The chemical problem at this site was to fit a binder against a surface where many lysines and several glutamates lay among small nonpolar patches. Covering such patches can be favorable, but any charge buried along the way needs a partner to make up for the water it loses.

The target was a DUF2490 domain-containing protein from Bacteroidota: MLRTSLFLFLGILFYCNGFAQIAPPGLGETNTAGWFAFGIKQKLNKKETLQSTSFAGLGTISNPDNANLFQKPSIYVVTEEITHHFKPNWKYSLAASYRWQNKYKTAAPYELDNPKARQEIRFYGKFTYLKSFEKMAYSFTYRPELRFFYNPDFSLPEETTEFRSRLKAQIAFTVNSLKTHKIIAATEALFATNKTEQWDKLKYKESRLSLYYSIAIPKQKITLNMGYMNNILGKKFSKCVHYIAFDVVLKNPFSKK

The starting binder was a 121-residue nanobody (VHH): QWQLVESGGGLVQAGGSLRLSCTASGFTFSLAYMGWYRQTAGNEREWVAWIDPNGGTSYADSVKGRFTISRDNAKNTVYLQMNSLKPEDTAVYYCAAESPLDIFNDGFDYWGQGTPVTVSS

The predicted pose of the binder on its target:
């Protein structure tokens, strides 16, 4: 049992490569993708038990037949998340997000489709168990999310709503004694149910595997993250999308010095 | 606004004992991960001991059995009891804190200014 599970896990890693922190959004079937984000984390109270995370992100994708991850713009994301650390090993978050995702035809020359995009308003929560040690940390997160879809003119598309149940495990390894350099690995499984006329069954949709290198620059209140994510689509693991990700986070820019 | 203040350092003979204290202010100490580090001139800081919010501890191999980390959440204070001191323990000792709000993207949020410890032969 354990040996079989280890071989299956290793087989997935061999077939598809890589991992990230602050994961890119899923961009559908393509060959490669880019993700670039800017965020602000702001502690909201003097006890530092509440934090706002605001970010904006841009995703790009290749054409299906090449690996140029800068070929064309794919998605624009803005998000606000509030996190409450309420017990030593527990936190929860509530968030809202807006997304604009371009739709492209699947046949050359891969022009914009009709409708040319999908808009999304998303609400989600996170419930996280976490533990930190001198050289490493780990966490487990449950993320229920509710997605509302719109055409570019805000009319309703055929699929109007999706509920997703997301399970994420994350581990970070500290590279230096000051804990400013970290290697962060994560795995996430996504299950979804969709509404067209009625809700279908909750079923497995995709997995995400990520690897990041994180650099904190405390004097400048900046954290840089660079990484790779593999988005594994479908039950048979037959399609992988390769992401290169970069983000910059400002820490507490509105606090008094 | 945020402070970690070490105290209790000094000069001691080999085989002796010292107790270091680190008092925190300006954050929720009971949720913080706390550590002791030490540094000699020309070298990187070296981890010494670690304590989680629930009192779980771990130690560097070089100090196991001789050093004990503890915390008093009511006093916002972490301690390092150092017994059977050796000349090799001579260093500046630093207190550090890590908030769990964002442990995957942060370094240590807070460091003290350090307290020197000298162990003479």
């Amino acid at each position: 049992m354990l040996r079989t599970s280890l071989f299956l896990f290793l087989g997935i890693l061999f077939y598809c490569n890589g991992f990230a922190q602050i994961a890119p959004p899923g961009l559908g079937e393509t060959n490669t993708a880019g993700w670039f984000a800017f965020g602000i984390k702001q502690k909201l109270n003097k006890k530092e038990t509440l934090q706002s995370t605001s970010f904006a992100g841009l995703g790009t994708i290749s054409n299906p037949d090449n690996a140029n991850l800068f070929q064309k713009p794919s998605i624009y994301v803005v998000t606000e998340e509030i996190t409450h650390h309420f017990k030593p090993n527990w936190k929860y978050s509530l968030a809202a997000s807006y997304r604009w995702q371009n739709k492209y035809k699947t046949a050359a020359p891969y022009e914009l489709d009709n409708p040319k995009a999908r808009q999304e308003i998303r609400f989600y929560g996170k419930f996280t168990y976490l533990k930190s040690f001198e050289k490493m940390a780990y966490s487990f997160t449950y993320r229920p999310e509710l997605r509302f879809f719109y055409n570019p003119d805000f009319s309703l598309p055929e699929e109007t709503t999706e509920f997703r149940s997301r399970l994420k495990a994350q581990i970070a390894f500290t590279v230096n004694s000051l804990k400013t350099h970290k290697i962060i690995a994560a795995t996430e499984a996504l299950f979804a149910t969709n509404k067209t006329e009625q809700w279908d069954k909750l079923k497995y949709k995709e997995s995400r595997l990520s690897l990041y290198y994180s650099i904190a620059i405390p004097k400048q209140k900046i954290t840089l993250n660079m990484g790779y994510m593999n988005n594994i689509l479908g039950k048979k693991f037959s399609k992988c999308v390769h992401y290169i990700a970069f983000d910059v986070v400002l820490k507490n820019p509105f606090s008094k010095k | 606004q945020w402070q970690l203040v070490e105290s209790g350092g000094g000069l001691v003979q080999a085989g002796g004992s010292l107790r270091l204290s680190c008092t925190a202010s300006g954050f929720t100490f009971s949720l913080a991960y706390m550590g002791w580090y030490r540094q000699t001139a020309g070298n990187e800081r070296e981890w010494v001991a670690w304590i989680d919010p629930n009192g779980g501890t771990s130690y560097a191999d070089s100090v196991k059995g001789r050093f004990t980390i503890s915390r008093d959440n009511a006093k916002n204070t972490v301690y390092l009891q150092m017994n059977s001191l050796k000349p090799e323990d001579t260093a500046v000792y630093y207190c550090a804190a890590e908030s769990p709000l964002d442990i995957f993207n942060d370094g240590f949020d807070y460091w003290g200014q350090g307290t020197p410890v000298t162990v003479s032969s």

Every effect on binding below was a computational judgment of a predicted interface, so neither structures nor outcomes were measured. Numbering is sequential along each chain, with no antibody scheme applied. Each variant was compared with the reference, meaning the best design up to that point.

## Variant 1: F104L

The predicted affinity went down with F104L. In the binder's CDR3, Phe104 had lain across target Ala137, Tyr138, Ser139, Gln170, Ile171, Ala172 and Ile184. Leucine kept only Ala137 and added a backbone hydrogen bond to target Lys182, while its binder neighbors Ile103 and Asn105 also lost contacts. A flat ring probably covered these strands better than a smaller, branched side chain could. The starting design remained the reference.

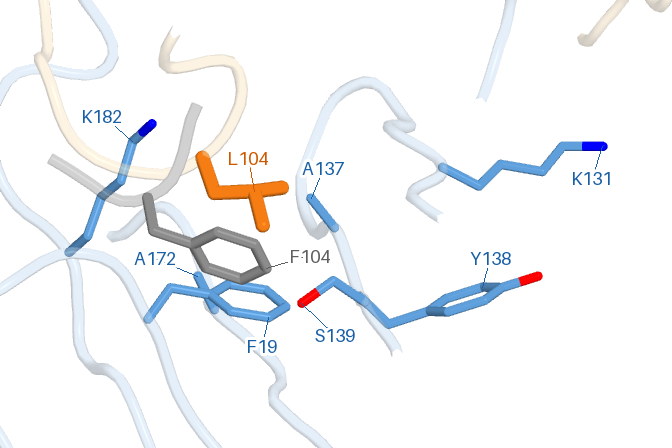
F104L near target Ala137, Tyr138, Ser139 and Ala172, with the old side chain gray, the new one orange and target residues blue. Throughout, dashed lines are the polar contacts of just the one model drawn; the text counts only contacts that most of the models share.

## Variant 2: Y110L

Y110L had no appreciable effect on predicted binding. CDR3 Tyr110 had hydrogen-bonded to target Glu48, whereas leucine found no lasting partner. Elsewhere, binder Glu98 gained packing against target Lys179. The lost bond was apparently either worth little or compensated, and the substitution was not kept.

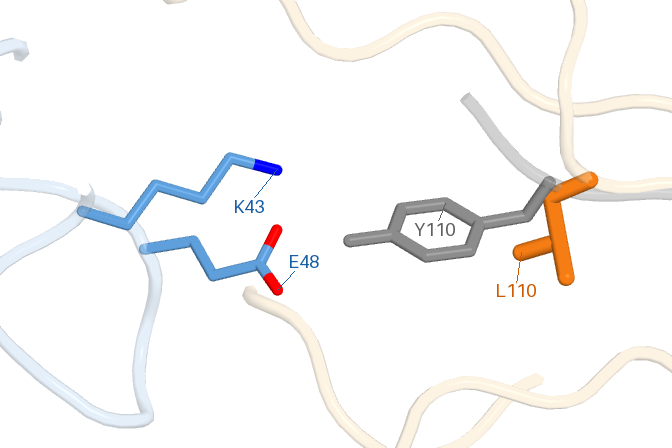
Y110L beside target Lys43 and Glu48.

## Variant 3: N105D and G107E

What N105D and G107E did to modelled binding was weaken it severely. In CDR3, Asn105 had hydrogen-bonded to target Asn225 and, through its backbone, Thr223, while Gly107 had paired backbone to backbone with target Lys179. The variant could not be placed reliably on the target, so there were no new contacts to interpret. Two more carboxylates flanking binder Asp106 may have disturbed the loop. Both were discarded.

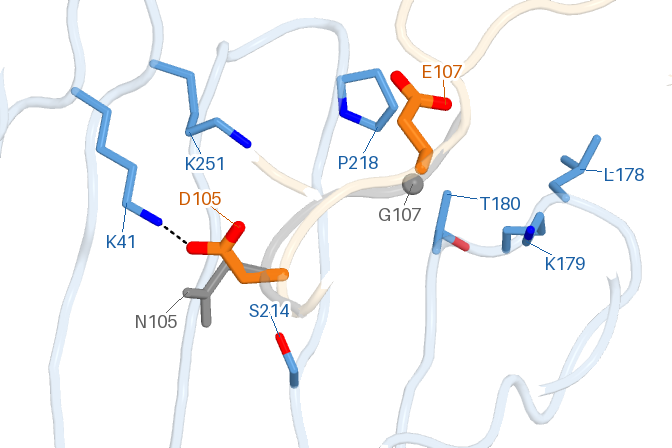
N105D and G107E with target Lys41, Lys179, Thr180 and Lys251.

## Variant 4: F104V and D106N

The sequence containing F104V and D106N was predicted to bind more loosely. Val104 reached only Gln170 and Ala172 of the target patch the ring had covered. Asn106 retained the backbone hydrogen bond to target Lys182 but, being neutral, lost the salt bridge to target Lys251. The reduced packing echoed F104L, although either CDR3 substitution could have contributed. The reference stood.

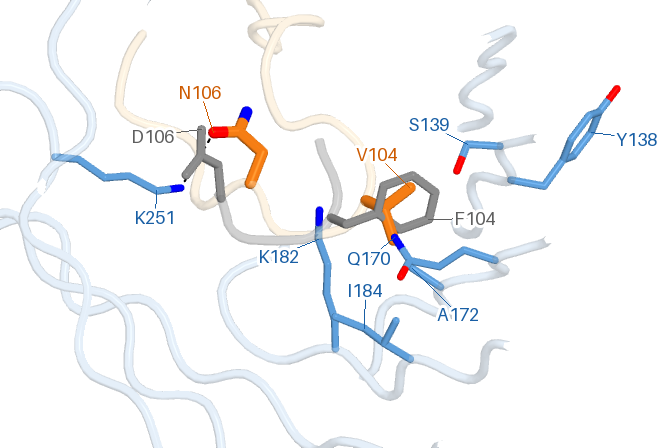
F104V and D106N with target Gln170, Ala172, Lys182 and Lys251.

## Variant 5: F27I and Y33F

Engineered into the reference, F27I and Y33F greatly loosened predicted binding. In CDR1, Phe27 had only grazed target Lys46, Lys47 and Glu48, but Tyr33 had hydrogen-bonded to target Asn89 and the Ser132 backbone. Removing its hydroxyl was a plausible cause, as was a change in loop shape from Ile27. No trustworthy binding geometry emerged to tell these apart, and neither was retained.

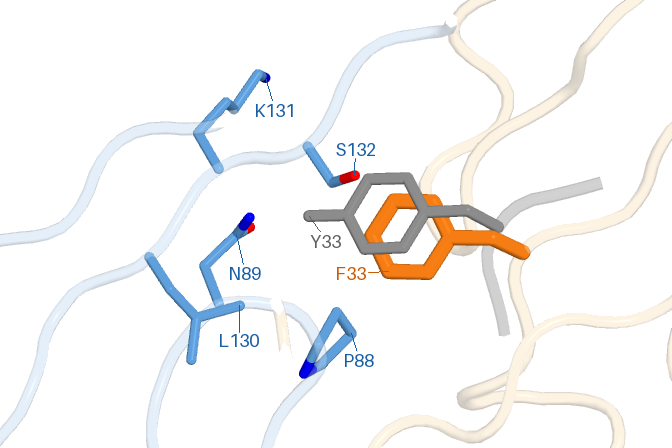
Y33F near target Asn89, Lys131 and Ser132.

## Variant 6: L101Y and F104D

With L101Y and F104D introduced, binding was expected to weaken sharply. CDR3 Leu101 had rested against target Lys43, Gln51 and His85, and Phe104 against the patch around target Ala137. The new complex was too uncertain to read, and the pair was dropped. Putting a short, charged aspartate on a partly nonpolar patch was probably costly, but the tyrosine's own effect remained unknown.

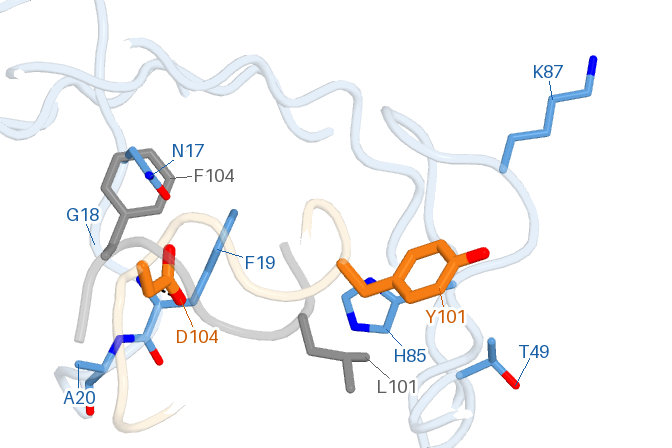
L101Y and F104D with target Phe19, Thr49, His85 and Lys87.

## Variant 7: D52S and E98Q

The computed affinity fell with D52S and E98Q. Position 52 in CDR2 made only marginal contact before and after. CDR3 Glu98, however, had formed salt bridges with target Lys179 and Lys182 and a hydrogen bond with Ser132, all of which glutamine merely brushed. Since the two side chains are similar in size, the missing charge was the likelier explanation, though it was not tested alone. The reference was unchanged.

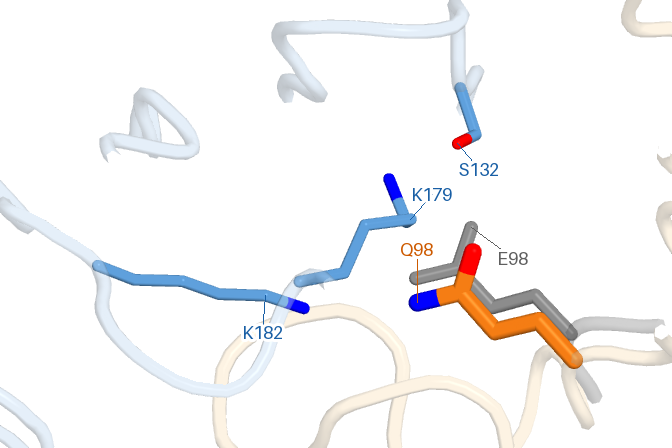
E98Q beside target Ser132, Lys179 and Lys182.

## Variant 8: P100R and D106N

P100R and D106N weakened predicted binding. In CDR3, Arg100 sat against target His85 as proline had. Asn106 traded the salt bridge with target Lys251 for hydrogen bonds and packing around target Thr180 and Ser214. Meanwhile, binder Trp2 lost its hold on target Glu48, and binder Trp50 its hydrogen bond to target Ser132. Those losses may have outweighed the local gains, and the pair was set aside.

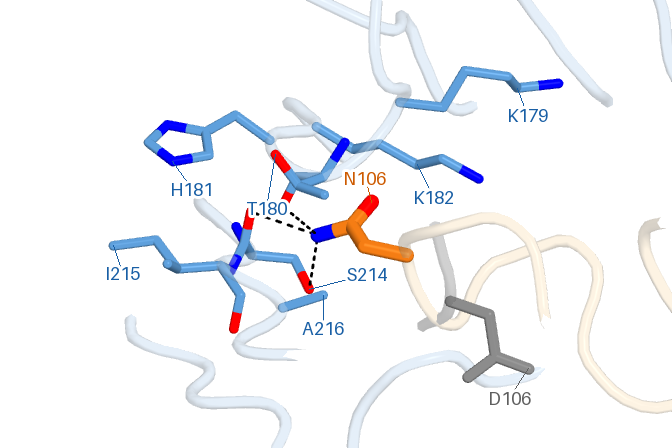
D106N with target Thr180, Lys182, Ser214 and Ala216.

## Variant 9: P53Y and G107Q

The effect of P53Y and G107Q on modelled binding was to weaken it. CDR2 Tyr53 kept proline's packing on target Pro88 and added hydrogen bonds there and to Asn89. CDR3 Gln107 leaned on target Lys179, Thr180 and Pro218 but lost glycine's backbone bond to Lys179, and binder Trp50 again lost its bond to target Ser132. This mixed picture did not clearly explain the result. Neither substitution went forward.

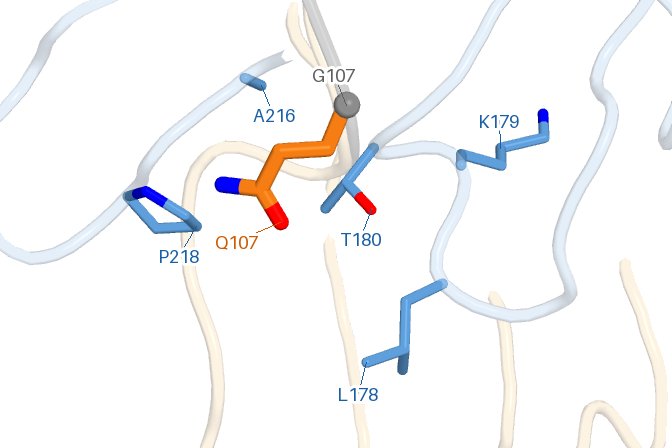
G107Q near target Lys179, Thr180 and Pro218.

## Variant 10: D102Q and F108L

The sequence carrying D102Q and F108L was predicted to bind more tightly. Gln102 gave up aspartate's salt bridge with target Lys41 and only skimmed target Lys182 and Lys251. Phe108 had packed against target Leu178 and Lys179; leucine stayed against Lys179 and made a backbone-to-backbone hydrogen bond with Leu178. The smaller side chain may have let CDR3 settle against that target loop, but the credit could not be divided. This variant became the reference.

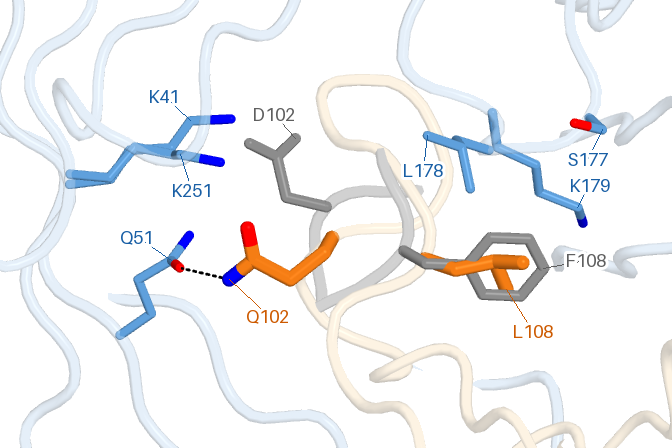
D102Q and F108L with target Lys41, Leu178, Lys179 and Lys251.

## Variant 11: G107V

Built into the new reference, G107V loosened computed binding. Gly107 had by now only light contact with the target around Leu178 to Thr180 and Ala216, while valine packed against target Thr180 and Pro218. Contacts alone therefore did not account for the decline. Valine restricts backbone angles and may have strained this part of CDR3, and glycine stayed.

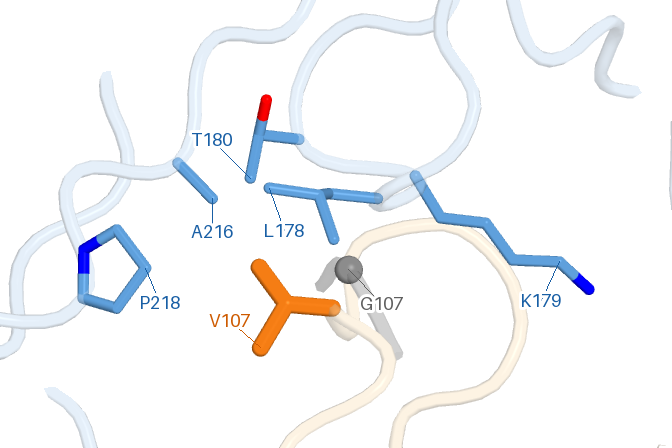
G107V beside target Thr180, Ala216 and Pro218.

## Variant 12: N54G and E98N

Once N54G and E98N were introduced, binding was expected to weaken. CDR2 Gly54 still hydrogen-bonded to target Asn89, now through its backbone. The shorter, neutral Asn98 lost the salt bridge to target Lys179 and the hydrogen bond to Ser132, and binder Thr28 and Tyr33 lost hydrogen bonds too. As with E98Q, this suggested a role for the charge without isolating it. The pair was not kept.

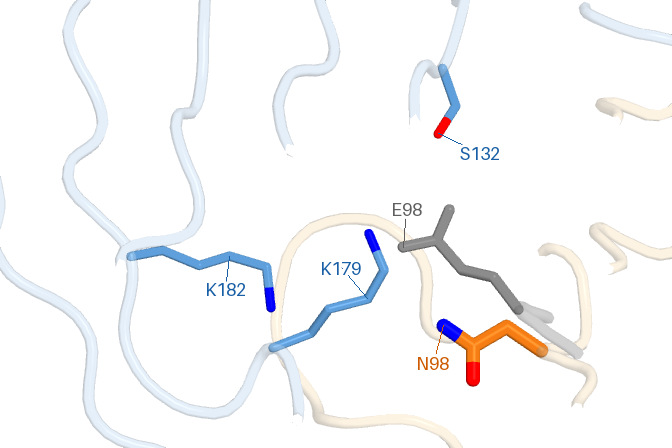
E98N with target Ser132, Lys179 and Lys182.

## Variant 13: D106G and G107T

The predicted affinity stayed about level with D106G and G107T. Gly106 kept the backbone bond to target Lys182 but lost aspartate's contacts with target Thr223 and Lys251. Thr107 packed against target Thr180, Ala216 and Pro218 and hydrogen-bonded to the target Leu178 backbone, while binder Leu108 lost its bond there. Gains may have balanced losses, or the relocated glycine may have let CDR3 accept a branched neighbor. The reference held.

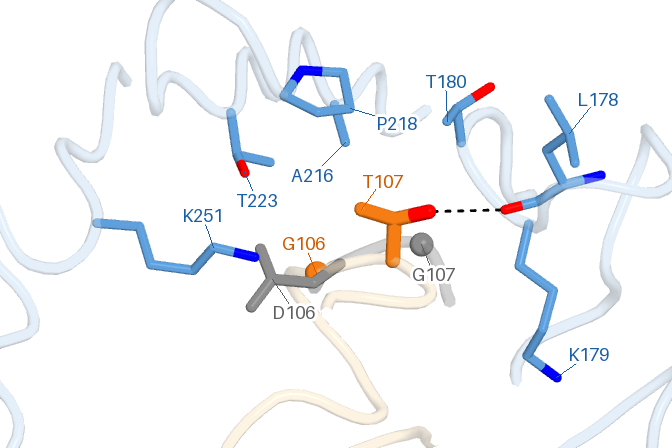
D106G and G107T with target Leu178, Thr180, Thr223 and Lys251.

## Variant 14: L101F

L101F improved predicted binding. In the reference, CDR3 Leu101 had touched target Glu48, Thr49 and Gln51. Phenylalanine kept these and extended to target Leu50, Thr83 and His85. Even polar side chains offer carbon surface to pack against, and the broader ring probably covered it more fully. The substitution was carried forward.

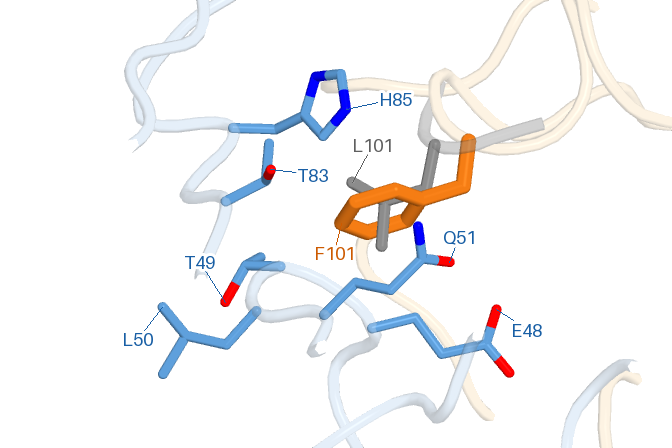
L101F among target Glu48, Thr49, Leu50, Gln51, Thr83 and His85.

The best design overall combined L101F, D102Q and F108L: QWQLVESGGGLVQAGGSLRLSCTASGFTFSLAYMGWYRQTAGNEREWVAWIDPNGGTSYADSVKGRFTISRDNAKNTVYLQMNSLKPEDTAVYYCAAESPFQIFNDGLDYWGQGTPVTVSS

It was predicted to bind far better than the starting nanobody, with moderate confidence in the modelled interface.

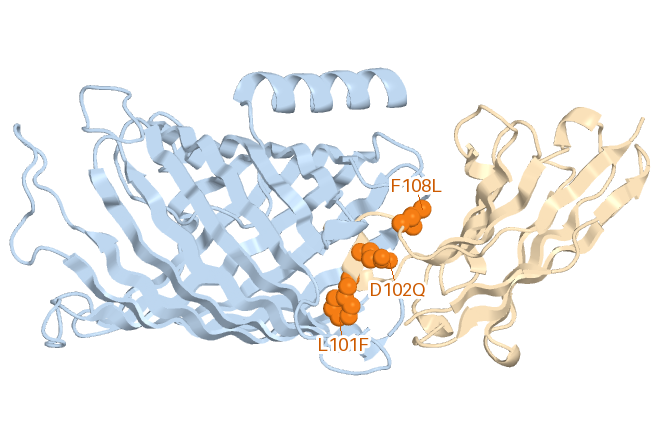
The whole final complex, with the target pale blue, the binder pale orange and the side chains changed by L101F, D102Q and F108L as orange spheres.

For this target, the predictions favored a CDR3 with two aromatic anchors: Phe101 against target Gln51, Thr83 and His85, and Phe104 across the strands bearing target Ala137 and Ala172. Single substitutions supported both. They also favored Gln102 and Leu108 as a pair, with the Leu108 backbone bonded to target Leu178.

On weaker evidence from paired substitutions, they favored keeping an acidic Glu98 facing target Lys179, and a hydroxyl-bearing Tyr33 near target Asn89 and Ser132. Binder position 110 tolerated leucine. The changes to avoid in the binder were smaller or charged side chains at 104, added acids at both 105 and 107, and replacing Gly107, which was tolerated only as threonine with a glycine next door at 106.